# Reading an antibody interface on a Tudor domain protein

Target sequence: MSAERVKDKKGENINEGDHVYTRYRGGSHEGEVEKIVRDQAEADEENVANPPKVIFTDQHGHQVAHNPSTLEKIG

Starting antibody Fv, VH and VL: VH: QVQLQESGPGLVKPSETLSLTCTVSGGSIDSDKNQWTWIRQSPGKGLEWIGHIYYSGSTNYNPSLKSRLTISIDTSKTQFSLKLSSVTAADTAIYYCVRLSLLDQGDIWGQGTMVTVSS VL: DIQMTQSPSSLSASVGDRVTITCQASQDVDVFLNWYQQKPGKAPKLLIYDASILQTGVPSRFSGSGSGTDFTFTISSLQPEDIATYFCQHYDTTGEAFGGGTKVEIK

Modelled complex:
Amino acid sequence: MSAERVKDKKGENINEGDHVYTRYRGGSHEGEVEKIVRDQAEADEENVANPPKVIFTDQHGHQVAHNPSTLEKIG
Amino acid sequence: QVQLQESGPGLVKPSETLSLTCTVSGGSIDSDKNQWTWIRQSPGKGLEWIGHIYYSGSTNYNPSLKSRLTISIDTSKTQFSLKLSSVTAADTAIYYCVRLSLLDQGDIWGQGTMVTVSS
Amino acid sequence: DIQMTQSPSSLSASVGDRVTITCQASQDVDVFLNWYQQKPGKAPKLLIYDASILQTGVPSRFSGSGSGTDFTFTISSLQPEDIATYFCQHYDTTGEAFGGGTKVEIK
Repeated sequence: MSAERVKDKKGENINEGDHVYTRYRGGSHEGEVEKIVRDQAEADEENVANPPKVIFTDQHGHQVAHNPSTLEKIG
Repeated sequence: QVQLQESGPGLVKPSETLSLTCTVSGGSIDSDKNQWTWIRQSPGKGLEWIGHIYYSGSTNYNPSLKSRLTISIDTSKTQFSLKLSSVTAADTAIYYCVRLSLLDQGDIWGQGTMVTVSS
Repeated sequence: DIQMTQSPSSLSASVGDRVTITCQASQDVDVFLNWYQQKPGKAPKLLIYDASILQTGVPSRFSGSGSGTDFTFTISSLQPEDIATYFCQHYDTTGEAFGGGTKVEIK
């Protein structure tokens, strides 16, 4: 069963290991994609809400979850 | 079931320091998955973000308040706090503590506490 | 500082009416804009984040749209429990700011 592709704000595919960036409160978050959450079952498992979500650890060591459409793939 | 409650004096004299504590119950404060936040609301300025602190102790402050502002966290008491020095009547507001989730689990607001700055 | 201009400041409508509220940012804020509801005597409640994404548990009659500088919040069919003040709020690398609010009343 193929996974549904999630896309960044520019329409580029996001995959695990990609480097992503977004604005956020107090600055920005960027890091390497750890998990792509595509449905509610995965969201429950990962303790996030409103799939789809992209989970990564930001440059300050905080685990964050963001909508794919707010992310910019930069690596 | 996580609940936040503000506490502190409701009346503060001009030029003194406003000091508030937010007590977190029904959950822990000991992970870097949240921004522990202060927001205030006044008739003159409406809603205004004050700043937030992470479990690690890192902070971000509203630039307009930064020179007078300290936000602290005490994980052993499951509390975080606000100190705002040299207050004026412009600091009169309802002060809210808020848990903002970094994992998009929504926000949790305290009930708010009214602080009046009066000479 | 980015200024948020919210309109109207108040409105009165009948149950079932479509209600539209707008926010305009003085600078491009991309999609980093939220909408809050505040009922009398209560703390604000997040309804919509990232311009258009409905928070969990929020009724589907609420929606948001826009990007850049112009944003719209819509209640498709106003209900009595929607009496509240509604606020937009942007956030970015320099901070956060709220709009002045729109008080919604039922005729």

The target is a hypervirulence associated Tudor domain-containing protein from Eurotiales, possibly just one domain of it. The site includes the R25–G26 turn and its flanking strands, the strand from G61 to A65, the loop from N47 to N50, and nearby K53 and T70.

Antibody residues carry H: for the heavy chain or L: for the light chain, with numbering sequential along each chain. Residues without a prefix belong to the target. Every structure and binding outcome here is a computed prediction, with no assay behind it. Each mutant is compared with the template, the best design up to that point.

## CDR-H3 and the neighboring light chain

According to the prediction, H:Q105->M appears to be neutral for binding. The CDR-H3 glutamine lies against N47 and V48 and hydrogen bonds to their backbone. Methionine cannot make those bonds, but it keeps the packing and extends it to A49, which may even out the exchange. The template keeps glutamine.

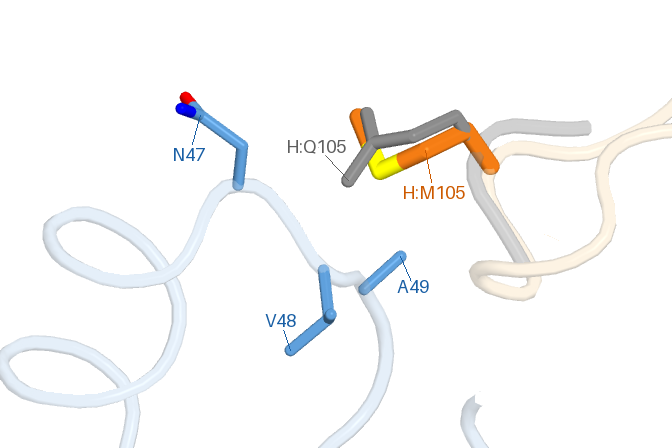
H:Q105->M beside N47, V48 and A49, with the old side chain gray, the new one orange and target residues blue. Dashes in these pictures mark polar contacts in a single prediction; a bond that most other predictions lack is treated as absent in the text.

Next comes H:D104->L, modelled as probably looser than the template. Aspartate rests against K53 and forms a salt bridge with it, whereas leucine only grazes A49. The likely cost is a charge pair given up for almost no hydrophobic contact.

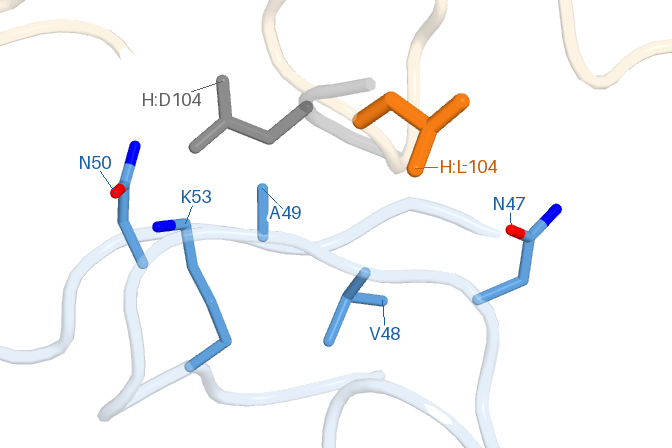
H:D104->L with the N47–N50 loop and K53.

Our calculations indicate that L:Y49->T is neutral toward complex formation. This framework tyrosine hydrogen bonds to N50 and K53, while the shorter threonine merely brushes N67. Meanwhile H:D104 picks up a hydrogen bond to N50, perhaps compensating. The template is unchanged.

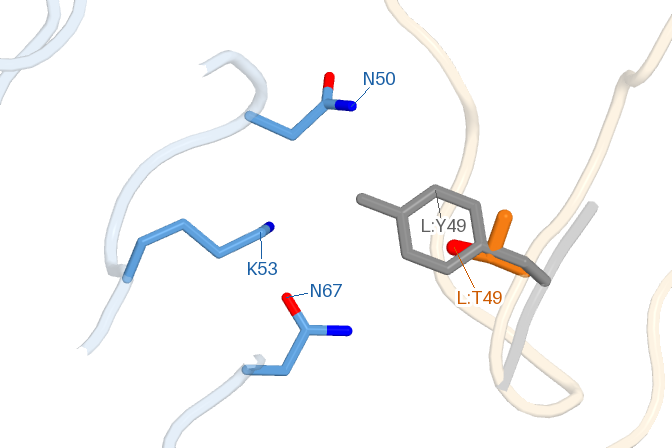
L:Y49->T with N50, K53 and N67.

In this binder, L:D50->T is not expected to alter binding. At this CDR-L2 position, aspartate and threonine both sit against T70. The contact seems to have no need of a charge, and the replacement is not carried forward.

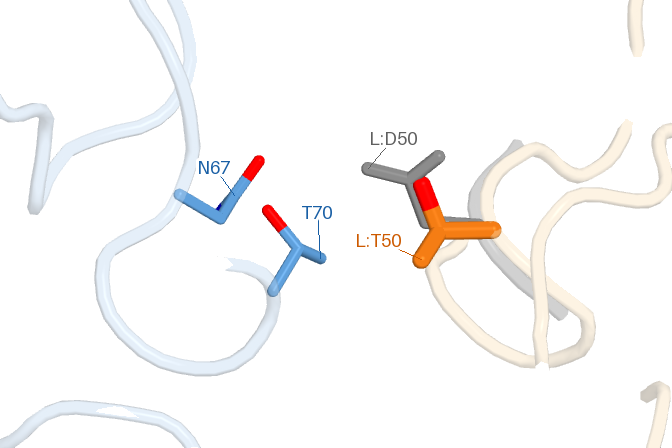
L:D50->T near N67 and T70.

By the prediction, H:L103->P appears to compromise binding severely. Leucine nestles among V48, Q63, V64 and A65, spanning a target loop and strand. The mutant cannot be placed reliably on the target, so its contacts are unknown. Proline probably removes much of that packing and constrains CDR-H3 right beside H:L102, whose backbone pairs with A65.

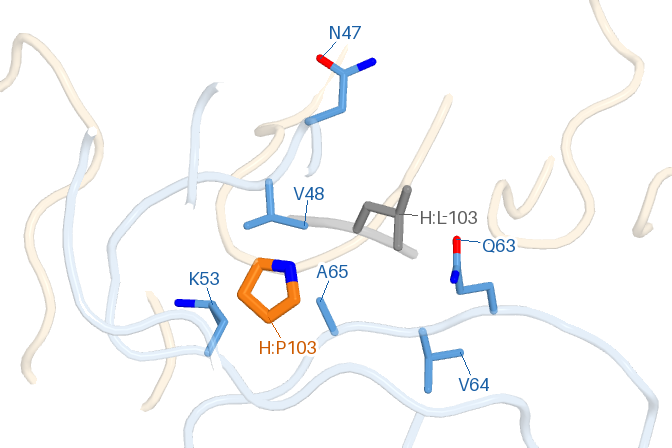
H:L103->P laid onto the template's pose, with V48, Q63, V64 and A65 among the target residues shown.

With L:F32->D, the modelled complex is probably looser than the template's. The CDR-L1 phenylalanine lies against both R23 and T70. Aspartate gains a salt bridge to R23 but gives up both packing contacts. An exposed charge pair competes with water, and here it apparently offers less than a broad aromatic face.

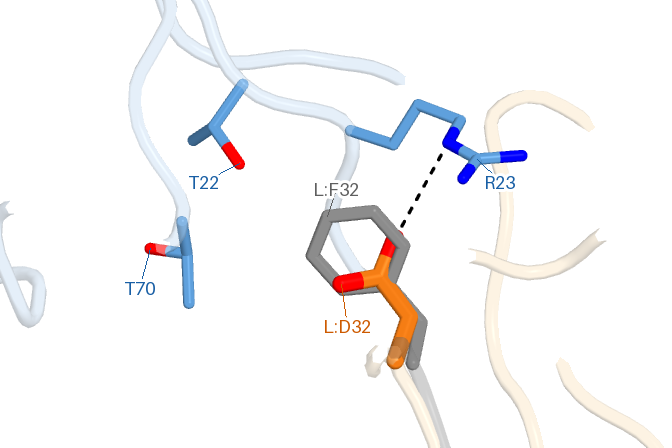
L:F32->D with T22, R23 and T70.

The calculations suggest that L:Y49->R neither favors nor disfavors the complex. The tyrosine's bonds to N50 and K53 disappear, arginine only skims Y24, and L:I53 loses its contact with N67. In return, H:D104 hydrogen bonds to N50 and the backbone of A49, and L:T56 gains a backbone hydrogen bond with N50. As with threonine, neighbors seem able to cover for the tyrosine, which stays in the template.

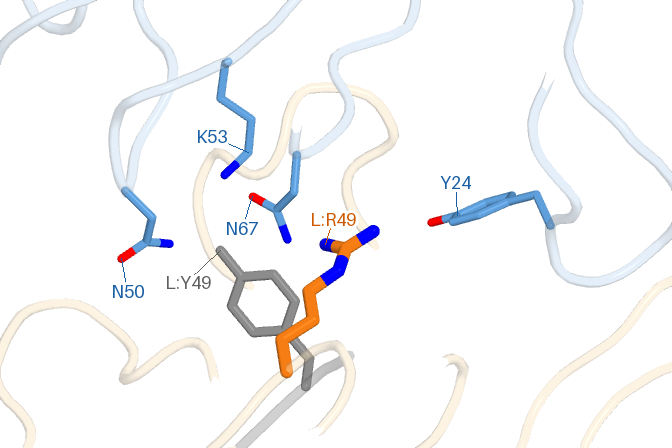
L:Y49->R with Y24, N50, K53 and N67.

For this Fv, H:D104->R is predicted to reduce binding. Arginine still lies against K53 and adds a hydrogen bond to H66, but the salt bridge is gone. Placing a positive charge beside a lysine probably costs more than the new bond returns.

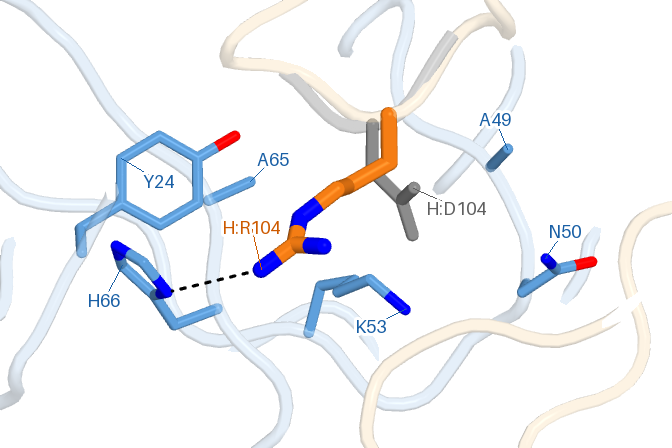
H:D104->R among target residues including K53 and H66.

## CDR-H1 and the CDR3 loops

According to the model, H:D32->N appears to boost binding greatly. The CDR-H1 aspartate simply rests against H62. Asparagine keeps that contact, hydrogen bonds to the backbone of G61, and pairs its own backbone with that of Q63. Elsewhere, H:K33 settles against Q63, H:H52 bonds to the backbone of R25, and H:Y54 bonds to H29.

The two side chains are nearly the same size, but an amide can donate a hydrogen bond to a backbone carbonyl, which a carboxylate cannot. That difference plausibly seats the loop along the strand and helps its neighbors engage. This mutant becomes the template.

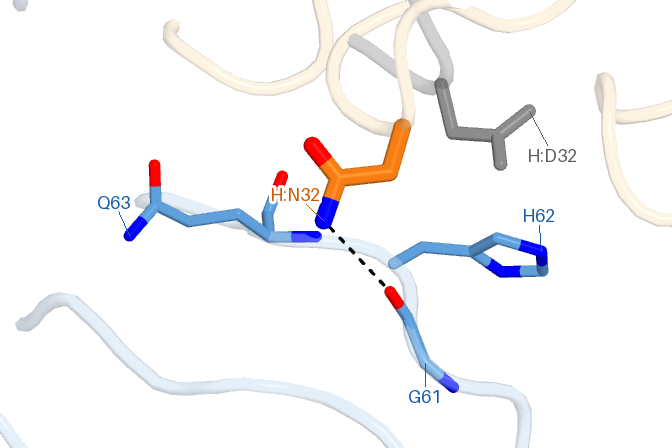
H:D32->N beside G61, H62 and Q63.

L:T94->Y comes out in the modelling as probably indistinguishable from the template. Threonine and tyrosine alike make only glancing contact with G26, so the added ring in CDR-L3 seems to find nothing to pack against. Threonine stays.

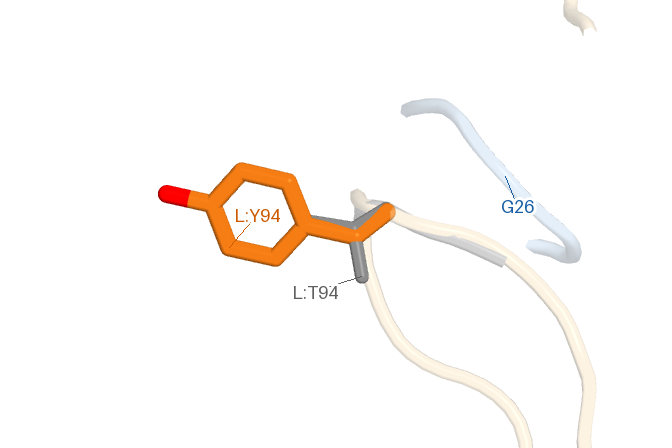
L:T94->Y near G26.

Our calculations indicate that H:S101->G strongly disfavors complex formation. Both residues scarcely reach Y24, so direct contact does not explain the result. Elsewhere, H:H52 loses its bond to the R25 backbone and H:Q105 loses its bond and packing with V48, although L:D92 gains contact with R23. Glycine's extra backbone freedom may unsettle the shape of CDR-H3.

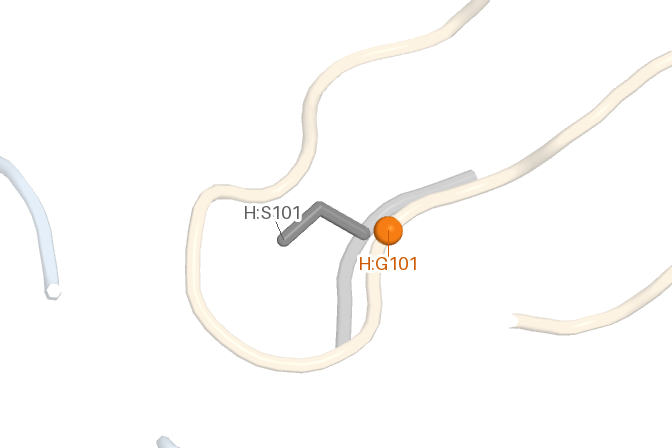
H:S101->G, with no target residue close enough to be drawn.

In this binder, H:Q35->P is expected to reduce binding sharply. In the current template, this CDR-H1 glutamine only brushes Y24 and R25, and the mutant yields no dependable bound structure. Such light contacts hardly account for the loss. Proline lacks a backbone NH and may disturb the antibody's own structure at the base of the loop.

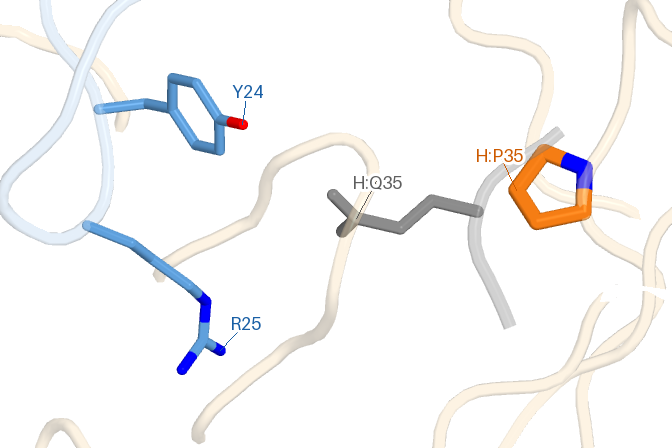
H:Q35->P with Y24 and R25.

On the computed evidence, H:D104->I appears to compromise binding heavily. The template's aspartate pairs with K53, while the isoleucine mutant has no trustworthy placement on the target. Like leucine, isoleucine removes the charge, and its branching next to the backbone may also strain the loop.

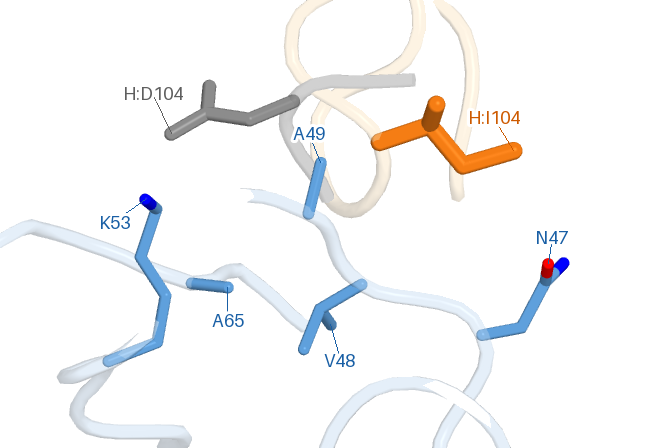
H:D104->I with N47, V48, A49, K53 and A65.

## Around the R25 turn, K53 and H62

With H:D107->E, predicted binding is probably tighter than the template's. This CDR-H3 aspartate has no consistent contact with the target, but glutamate forms a salt bridge with R25. One extra methylene apparently brings the same charge within reach of an arginine already paired with L:E96. The mutant becomes the template, carrying H:D32->N with it.

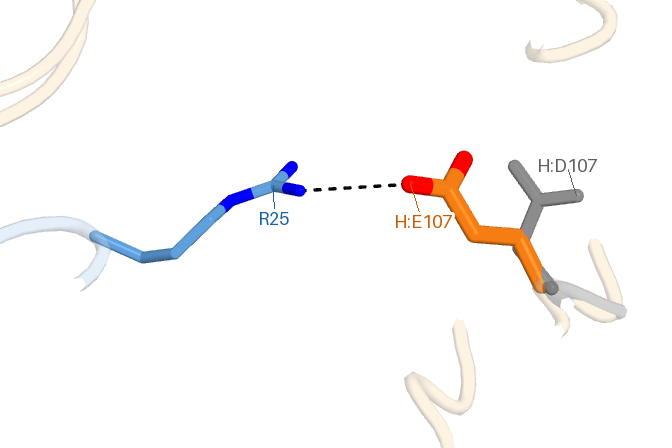
H:D107->E with R25.

The calculations show H:D104->N disfavoring the complex. In this template, aspartate lies against V48 and no longer shows a steady salt bridge to K53. Asparagine lies against K53 instead, and these contacts alone do not explain the decline. Still, all four replacements at this position remove the negative charge and all fare worse, suggesting that attraction to K53 matters even without a fixed salt bridge.

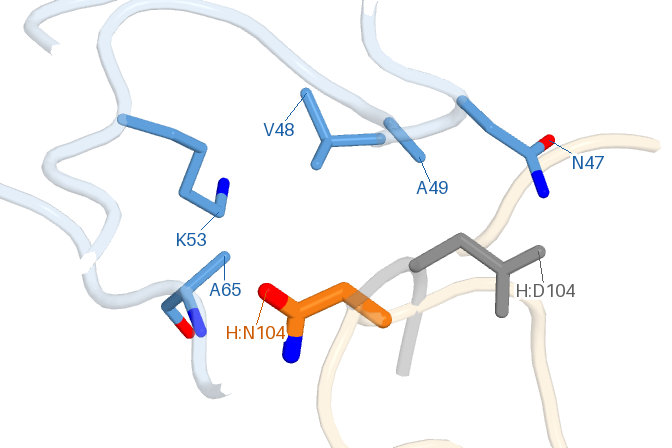
H:D104->N among target residues including V48 and K53.

For this Fv, H:Y54->L is predicted to weaken binding markedly. The CDR-H2 tyrosine packs against H62 and hydrogen bonds to H29. Leucine keeps the H62 contact but cannot make the bond, and H:S56 also loses its packing against H62. The position seems to need the ring and hydroxyl that let tyrosine engage both histidines.

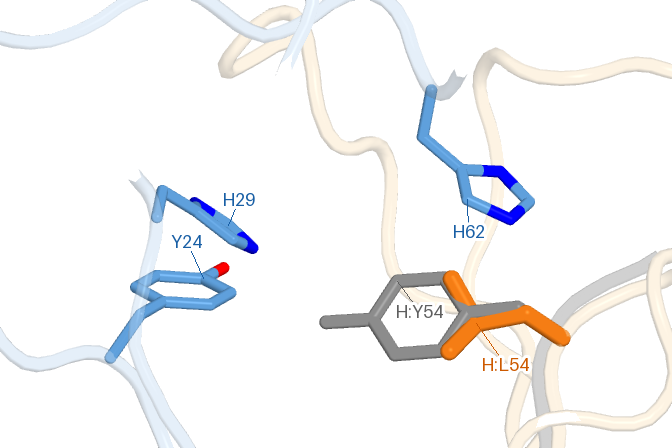
H:Y54->L with Y24, H29 and H62.

According to the prediction, L:Y91->D appears to compromise binding. The CDR-L3 tyrosine covers R23, Y24 and R25, whereas aspartate touches only R25 and forms no salt bridge. L:T93 also loses its backbone hydrogen bond with G27. As at L:F32, a small acid seems a poor substitute for an aromatic ring, even beside arginines.

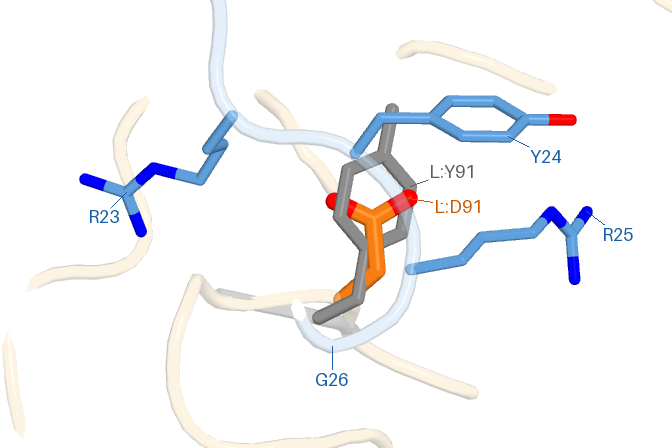
L:Y91->D with R23, Y24, R25 and G26.

## The whole interface

The best design is H:D32->N + H:D107->E. It is predicted to bind far better than the starting Fv, and its interface is modelled with confidence.

Final sequences: VH: QVQLQESGPGLVKPSETLSLTCTVSGGSIDSNKNQWTWIRQSPGKGLEWIGHIYYSGSTNYNPSLKSRLTISIDTSKTQFSLKLSSVTAADTAIYYCVRLSLLDQGEIWGQGTMVTVSS VL: DIQMTQSPSSLSASVGDRVTITCQASQDVDVFLNWYQQKPGKAPKLLIYDASILQTGVPSRFSGSGSGTDFTFTISSLQPEDIATYFCQHYDTTGEAFGGGTKVEIK

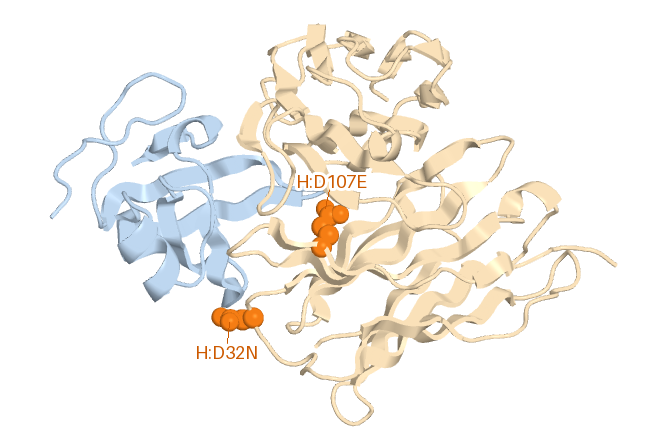
The final complex, with the target pale blue, the binder pale orange and the side chains that differ from the start as orange spheres.

Along the G61–A65 strand, the predictions favor backbone hydrogen bonding supported by close packing. That means an amide at H:N32 to reach G61, a tyrosine at H:Y54 between H29 and H62, and a hydrophobic side chain at H:L103 against V48, Q63 and V64. H:L102, which was not varied, adds packing and a backbone bond to A65.

The target's basic residues call for different partners. The predictions favor acids at H:D104, near K53, and at H:E107, where glutamate is long enough to join L:E96 on R25. Against R23 and its neighbors, they favor the aromatic faces of L:F32 and L:Y91.

L:Y49, L:D50, L:T94 and H:Q105 tolerate the replacements tried, with no predicted gain. The changes to avoid, by these predictions, are removing the charge at H:D104, trading the rings of L:F32, L:Y91 or H:Y54 for smaller side chains, and putting proline at H:Q35 or H:L103 or glycine at H:S101, where loop shape is probably at stake.